# Varying a minibinder against a SpoIIAA-like protein

The starting design is a 64-residue minibinder with three helices, modelled against a SpoIIAA-like protein from Pseudomonadota. All structures and outcomes here are computer predictions, and none has been tested experimentally.

Target sequence: MLEILAAPDHVAAYRLSGTLTVDDYDSLIADIEARLARHEKIGILADLTGFHDITLRAGARDLRYGFSKMFELRRFPREALISDKGWIETLVAIANPIIPFVEIRCFKPIEYEAALIWVSEIEGGPEA

Starting binder: SMLKAGLLHFAVHASIFYVILARRKRDGEGTEEDERVMREALRFIGSAVGMSPEEVRRFLDSLA

Helix 1 of the binder supplies most of the interface, lying along a largely hydrophobic surface. Its beginning meets target F71 and F101, its middle passes target L63 and L91, and its end reaches target W87 and the loop around D53. Binder H9, H13 and R24 make polar contacts with target E79, D62 and D53, respectively. Helix 2 leans on target L56, and helix 3 on target T90, L91 and I94.

Each candidate is made from, and compared with, the best design so far, called the parent. Mutations are always in the binder.

## 1. I16→N

I16, in helix 1, rests against target W87. Replacing it with asparagine brings a large predicted loss, and the binder can no longer be placed reliably. A polar amide is probably a poor substitute for a hydrocarbon beside the indole ring.

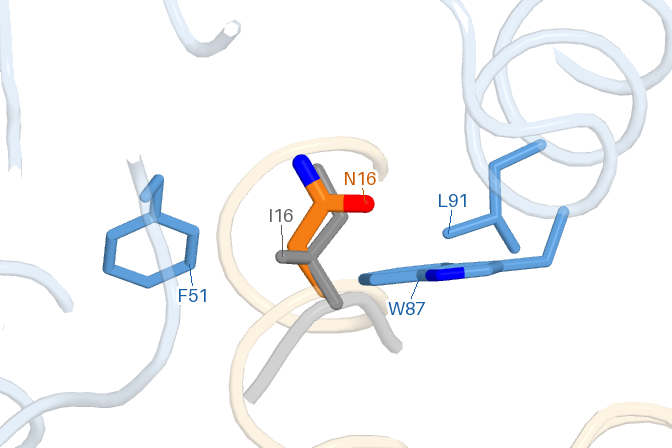
I16→N near target F51, W87 and L91, with the old side chain gray, the new one orange and target residues blue. Only one of the repeated predictions is pictured each time, with dashes for its possible hydrogen bonds; the discussion ignores those that don't recur across predictions.

## 2. I20→T

One turn along, I20 touches target F51, D53, I54 and W87. With threonine the modelled interaction gets stronger, and this candidate becomes the parent. T20 keeps the loop contacts but leaves W87, while binder E29 comes near the like-charged target D53. A smaller, more polar side chain may fit better against this loop.

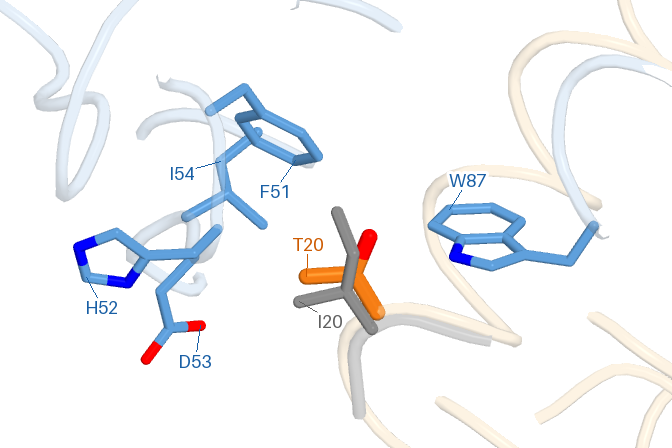
I20→T beside target F51, D53, I54 and W87.

## 3. R23→Q

R23 lies against target W87 near the end of helix 1. Glutamine is predicted to be harmless but no improvement, so the parent stays. Q23 also meets W87, suggesting that this contact needs no positive charge.

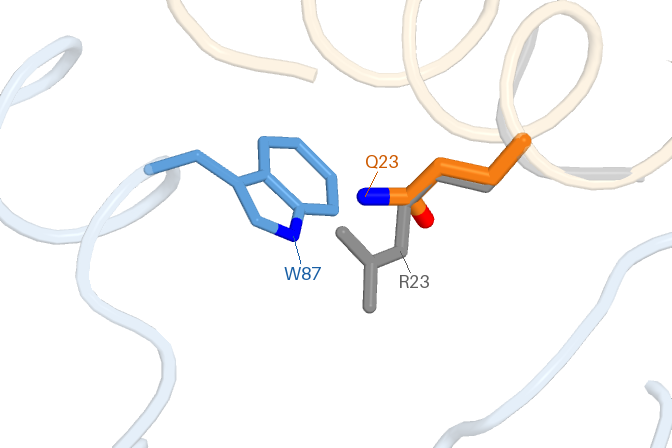
R23→Q next to target W87.

## 4. E33→H + F59→M

E33 in helix 2 contacts target L56, and F59 in helix 3 contacts target I94. The pair is predicted to be very damaging, leaving no dependable binding arrangement. Either mutation could disturb the support from these flanking helices, but their effects cannot be separated.

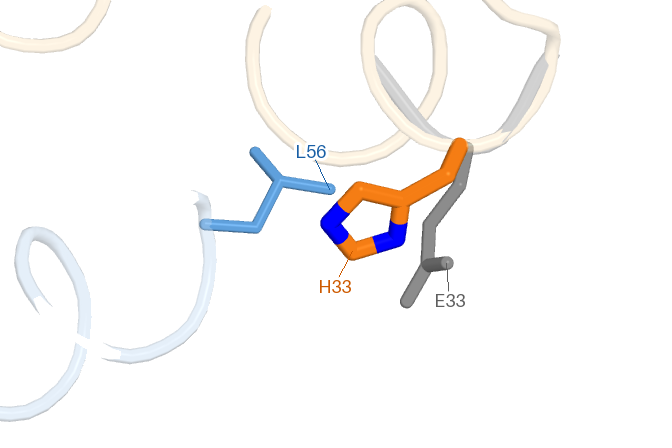
E33→H near target L56, with the candidate laid onto the parent's pose.

## 5. L8→K

L8, in helix 1, sits against target I98. Lysine makes the modelled interaction weaker. K8 still reaches I98, but binder A5 loses target F101, while binder M2 picks up target L73. A charged side chain probably suits this nonpolar patch less well than leucine.

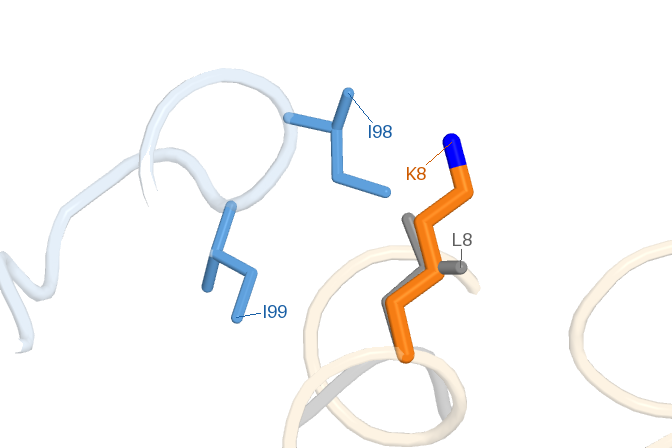
L8→K beside target I98 and I99.

## 6. F17→N

The ring of F17 extends from helix 1 among target I54, L56, G59 and L63. Asparagine is predicted to be severely harmful, and no convincing complex forms in the model. The short amide likely leaves a hydrophobic hollow unfilled and is costly to bury.

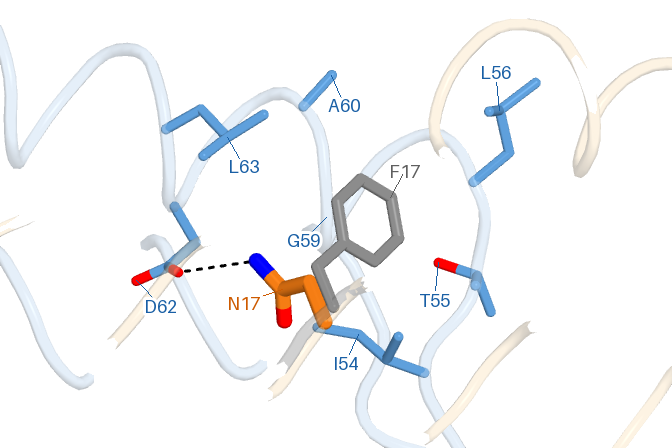
F17→N among target I54, L56, G59 and L63.

## 7. H9→W

H9 hydrogen-bonds to target E79 and also touches target L73 and I99. Tryptophan gives a predicted loss. W9 retains the hydrogen bond and reaches target F76 and I104, but binder M2 and L7 lose target R74 and M70, respectively. The bulky double ring may displace the beginning of helix 1, so that new local contacts come at a cost nearby.

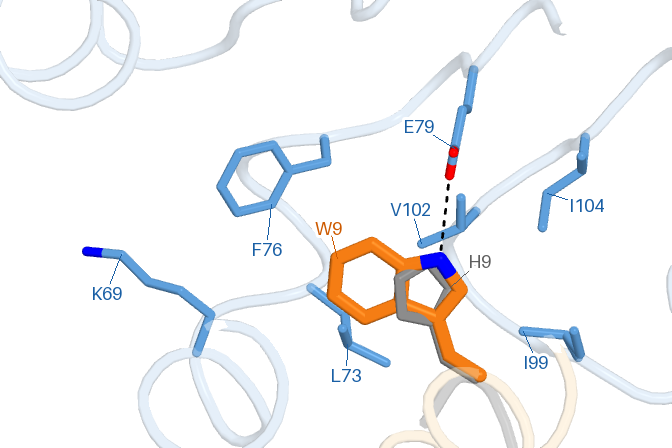
H9→W with target L73, F76, E79, I99 and I104.

## 8. R24→Y

R24 forms a salt bridge with target D53 and a hydrogen bond to the backbone of target I54. With tyrosine the modelled interaction gets much weaker, and the binder's placement becomes uncertain. A rigid, neutral ring presumably cannot reproduce arginine's hold on this loop.

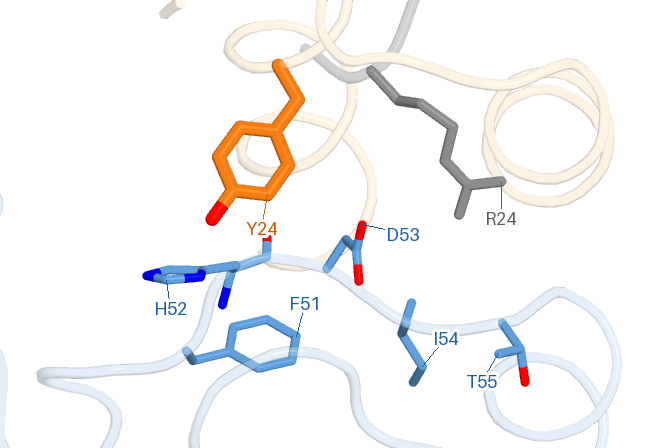
R24→Y beside the target loop from F51 to T55.

## 9. V19→A

V19 is another helix 1 neighbour of target W87. Trimming it to alanine is predicted to be harmful. A19 still touches W87, but binder R23 leaves that ring to bond with target D53 and the backbone of target H52. These polar contacts apparently do not repay the thinner packing around the tryptophan.

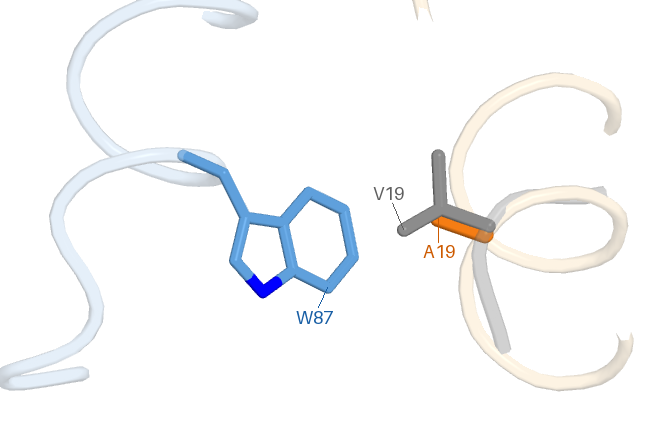
V19→A against target W87.

## 10. D27→R

D27, at the end of helix 1, has no consistent contact with the target. Arginine is predicted to be advantageous and joins T20 in the parent. R27 forms a salt bridge with target D53. The likely benefit is electrostatic, since a positive charge replaces a negative one within reach of that acidic side chain.

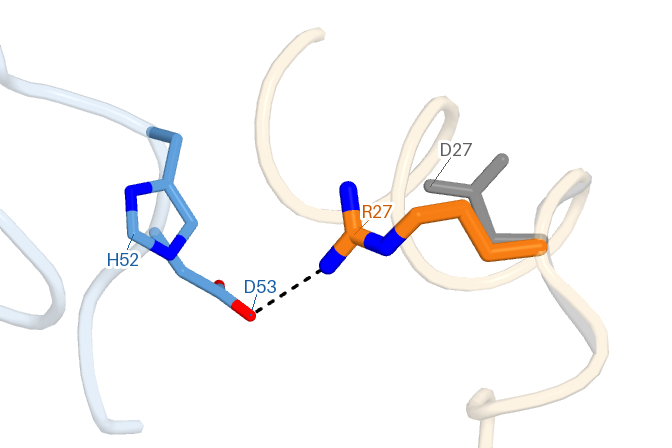
D27→R near target H52 and D53.

## 11. M2→L + T20→I

M2 touches target F71, R74 and F101 at the beginning of helix 1, while T20 meets target F51, D53 and I54. Together the mutations produce a predicted loss. L2 lacks the R74 contact, and I20 regains target W87. Restoring isoleucine probably undoes the benefit seen in candidate 2, and the share due to L2 is unknown.

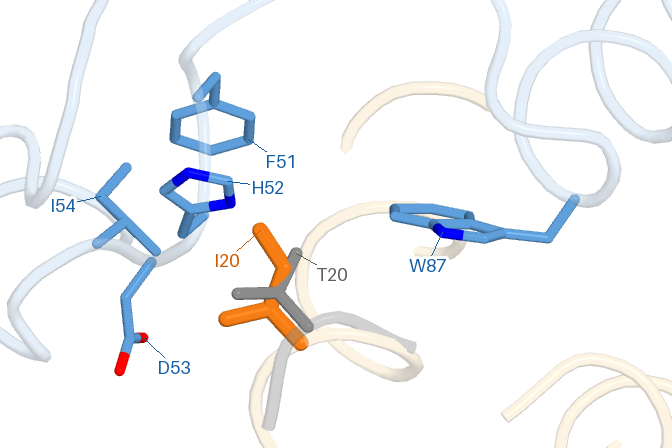
T20→I beside target F51, D53, I54 and W87.

## 12. H13→E + D34→P

H13 hydrogen-bonds to target D62, whereas D34 in helix 2 only grazes target L56. The predicted loss is large, with no trustworthy placement of the binder. Glutamate could repel D62, and proline could distort helix 2 by breaking its backbone hydrogen bonding. Either or both may be responsible.

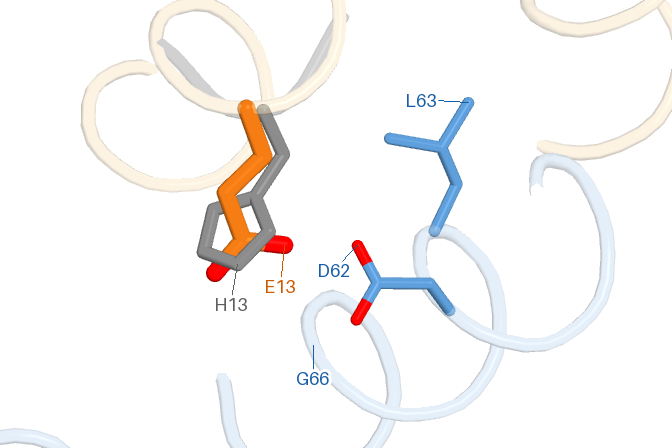
H13→E near target D62, L63 and G66.

## 13. G6→L

G6, in helix 1, makes only faint contact with target M70 and L73. Leucine is predicted to be highly damaging, and the model finds no reliable fit. The helix may pass too close to the target here to admit a large side chain.

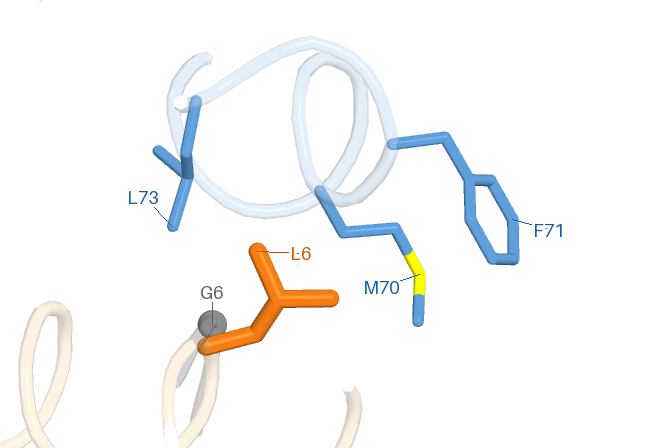
G6→L near target M70, F71 and L73.

## 14. L7→F + F59→W

L7 in helix 1 meets target M70, and F59 in helix 3 meets target I94. When both are enlarged, the modelled interaction gets weaker. Both contacts persist and W59 adds target L91, so the contacts neither explain the result nor single out a mutation.

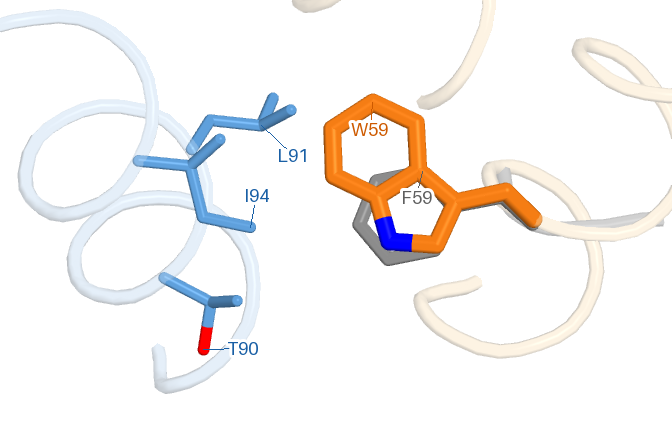
F59→W beside target T90, L91 and I94.

## 15. V12→F + R23→Q

V12, midway along helix 1, just brushes target A95 and I99, while R23 rests on target W87. This candidate shows a large predicted gain, and both mutations enter the parent. F12 nestles among target L91, V92, A95 and I104, and Q23 keeps the W87 contact. Because R23→Q alone made little difference in an earlier parent, the gain probably comes from phenylalanine filling hydrophobic space that valine left open.

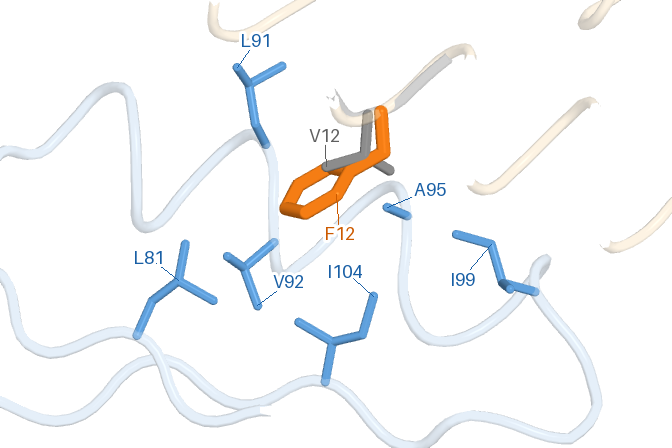
V12→F among target L91, V92, A95, I99 and I104.

## 16. R24→E

R24 still bonds to the backbone of target I54, and now shares target D53 with binder R27. Reversing its charge is predicted to be very harmful. E24 lies against D53 with neither the salt bridge nor the backbone hydrogen bond. Repulsion likely contributes, although the result with neutral tyrosine suggests that losing arginine's bonds is costly in itself.

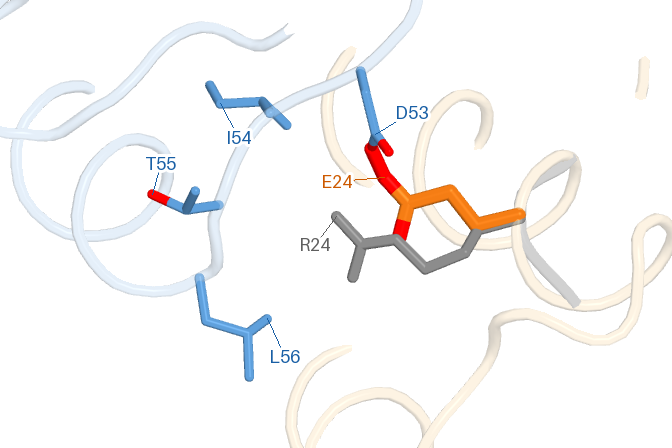
R24→E beside target D53, I54, T55 and L56.

## 17. F10→V

In the parent, F10 on helix 1 contacts target L63 and F67. Valine is predicted to be helpful and is carried forward. V10 sits against target G66 and F67, while binder A14 now reaches target L63 and binder F44 reaches target F67. Removing the ring may let these neighbours settle closer to the target.

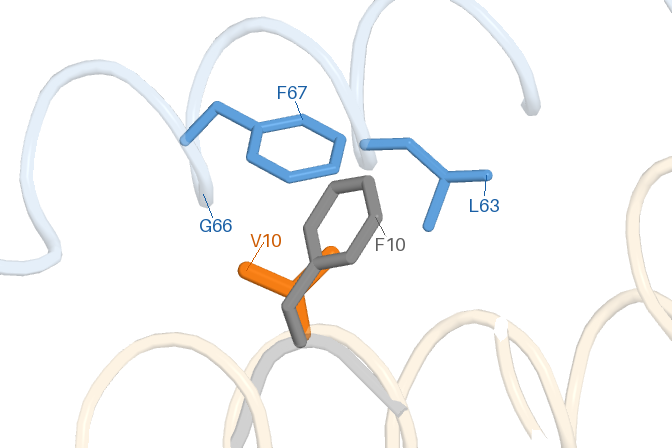
F10→V with target L63, G66 and F67.

## 18. A5→P + Q23→K

A5 touches target P100 and F101, and Q23 touches target W87. The pair is predicted to be tolerated, without an advantage, and is not kept. Both positions retain their partners, though binder H9 no longer packs against target E79. Proline may be acceptable because it falls near the beginning of a helix, where it disrupts little hydrogen bonding.

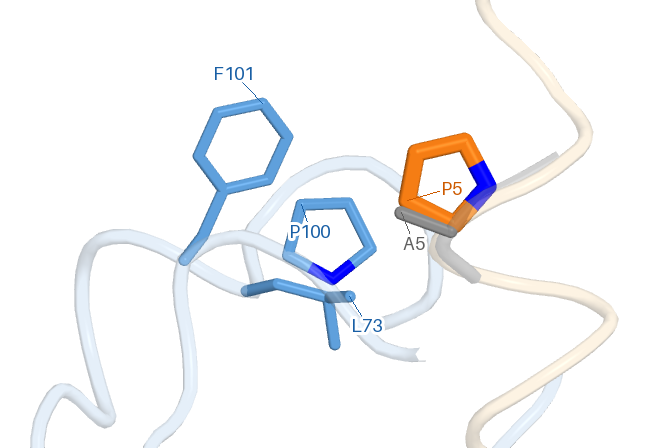
A5→P near target L73, P100 and F101.

## 19. H9→Y

H9 sits by target L73 and I99, hydrogen-bonded to target E79. With tyrosine the modelled interaction is essentially unchanged, so the parent keeps histidine. Y9 preserves those contacts and adds target I104, while binder F12 gains target L81. A single ring may fit more easily than tryptophan's fused pair, although the two were tried in different parents.

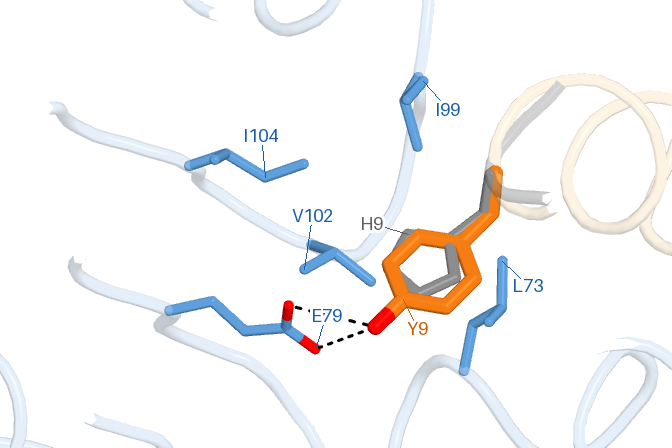
H9→Y with target L73, E79, I99 and I104.

## The best design and what the target wants

Candidate 17 is the best of the series, with a large predicted gain over the start and a confidently modelled interface. It carries F10→V + V12→F + I20→T + R23→Q + D27→R.

Final binder: SMLKAGLLHVAFHASIFYVTLAQRKRRGEGTEEDERVMREALRFIGSAVGMSPEEVRRFLDSLA

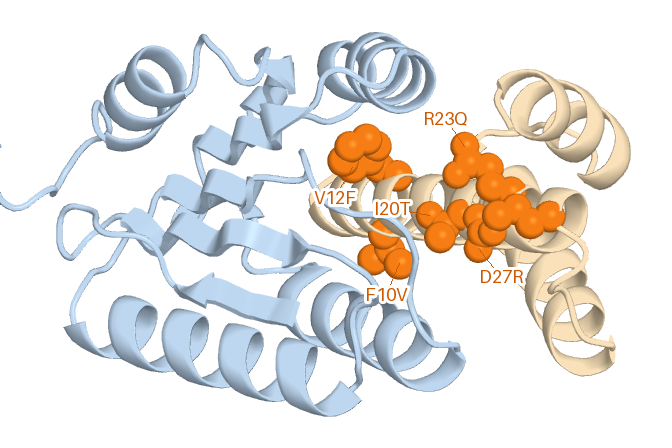
The final complex, with the target pale blue, the binder pale orange and side chains that differ from the start as orange spheres.

The predictions favor a hydrophobic face on binder helix 1, with each side chain sized to its site. Phenylalanine suits position 12, near target V92 and I104, and position 17, near target I54 and L63. Binder I16 and V19 supply aliphatic packing against target W87, as L8 does against target I98. Smaller residues are favored elsewhere: glycine at 6, valine at 10 and threonine at 20.

At the end of that helix, the predictions favor arginine at both 24 and 27, facing target D53. Position 9 accepts histidine or tyrosine as a hydrogen-bond partner for target E79, and position 23 accepts arginine, glutamine or lysine. Keeping binder H13 opposite target D62, and binder F59 against target I94, is reasonable but less certain, since both were changed only alongside other mutations.

The changes to avoid, by these predictions, are polar or charged residues at 8, 16 and 17, excess bulk at 6 or 9, trimming V19, and giving up R24.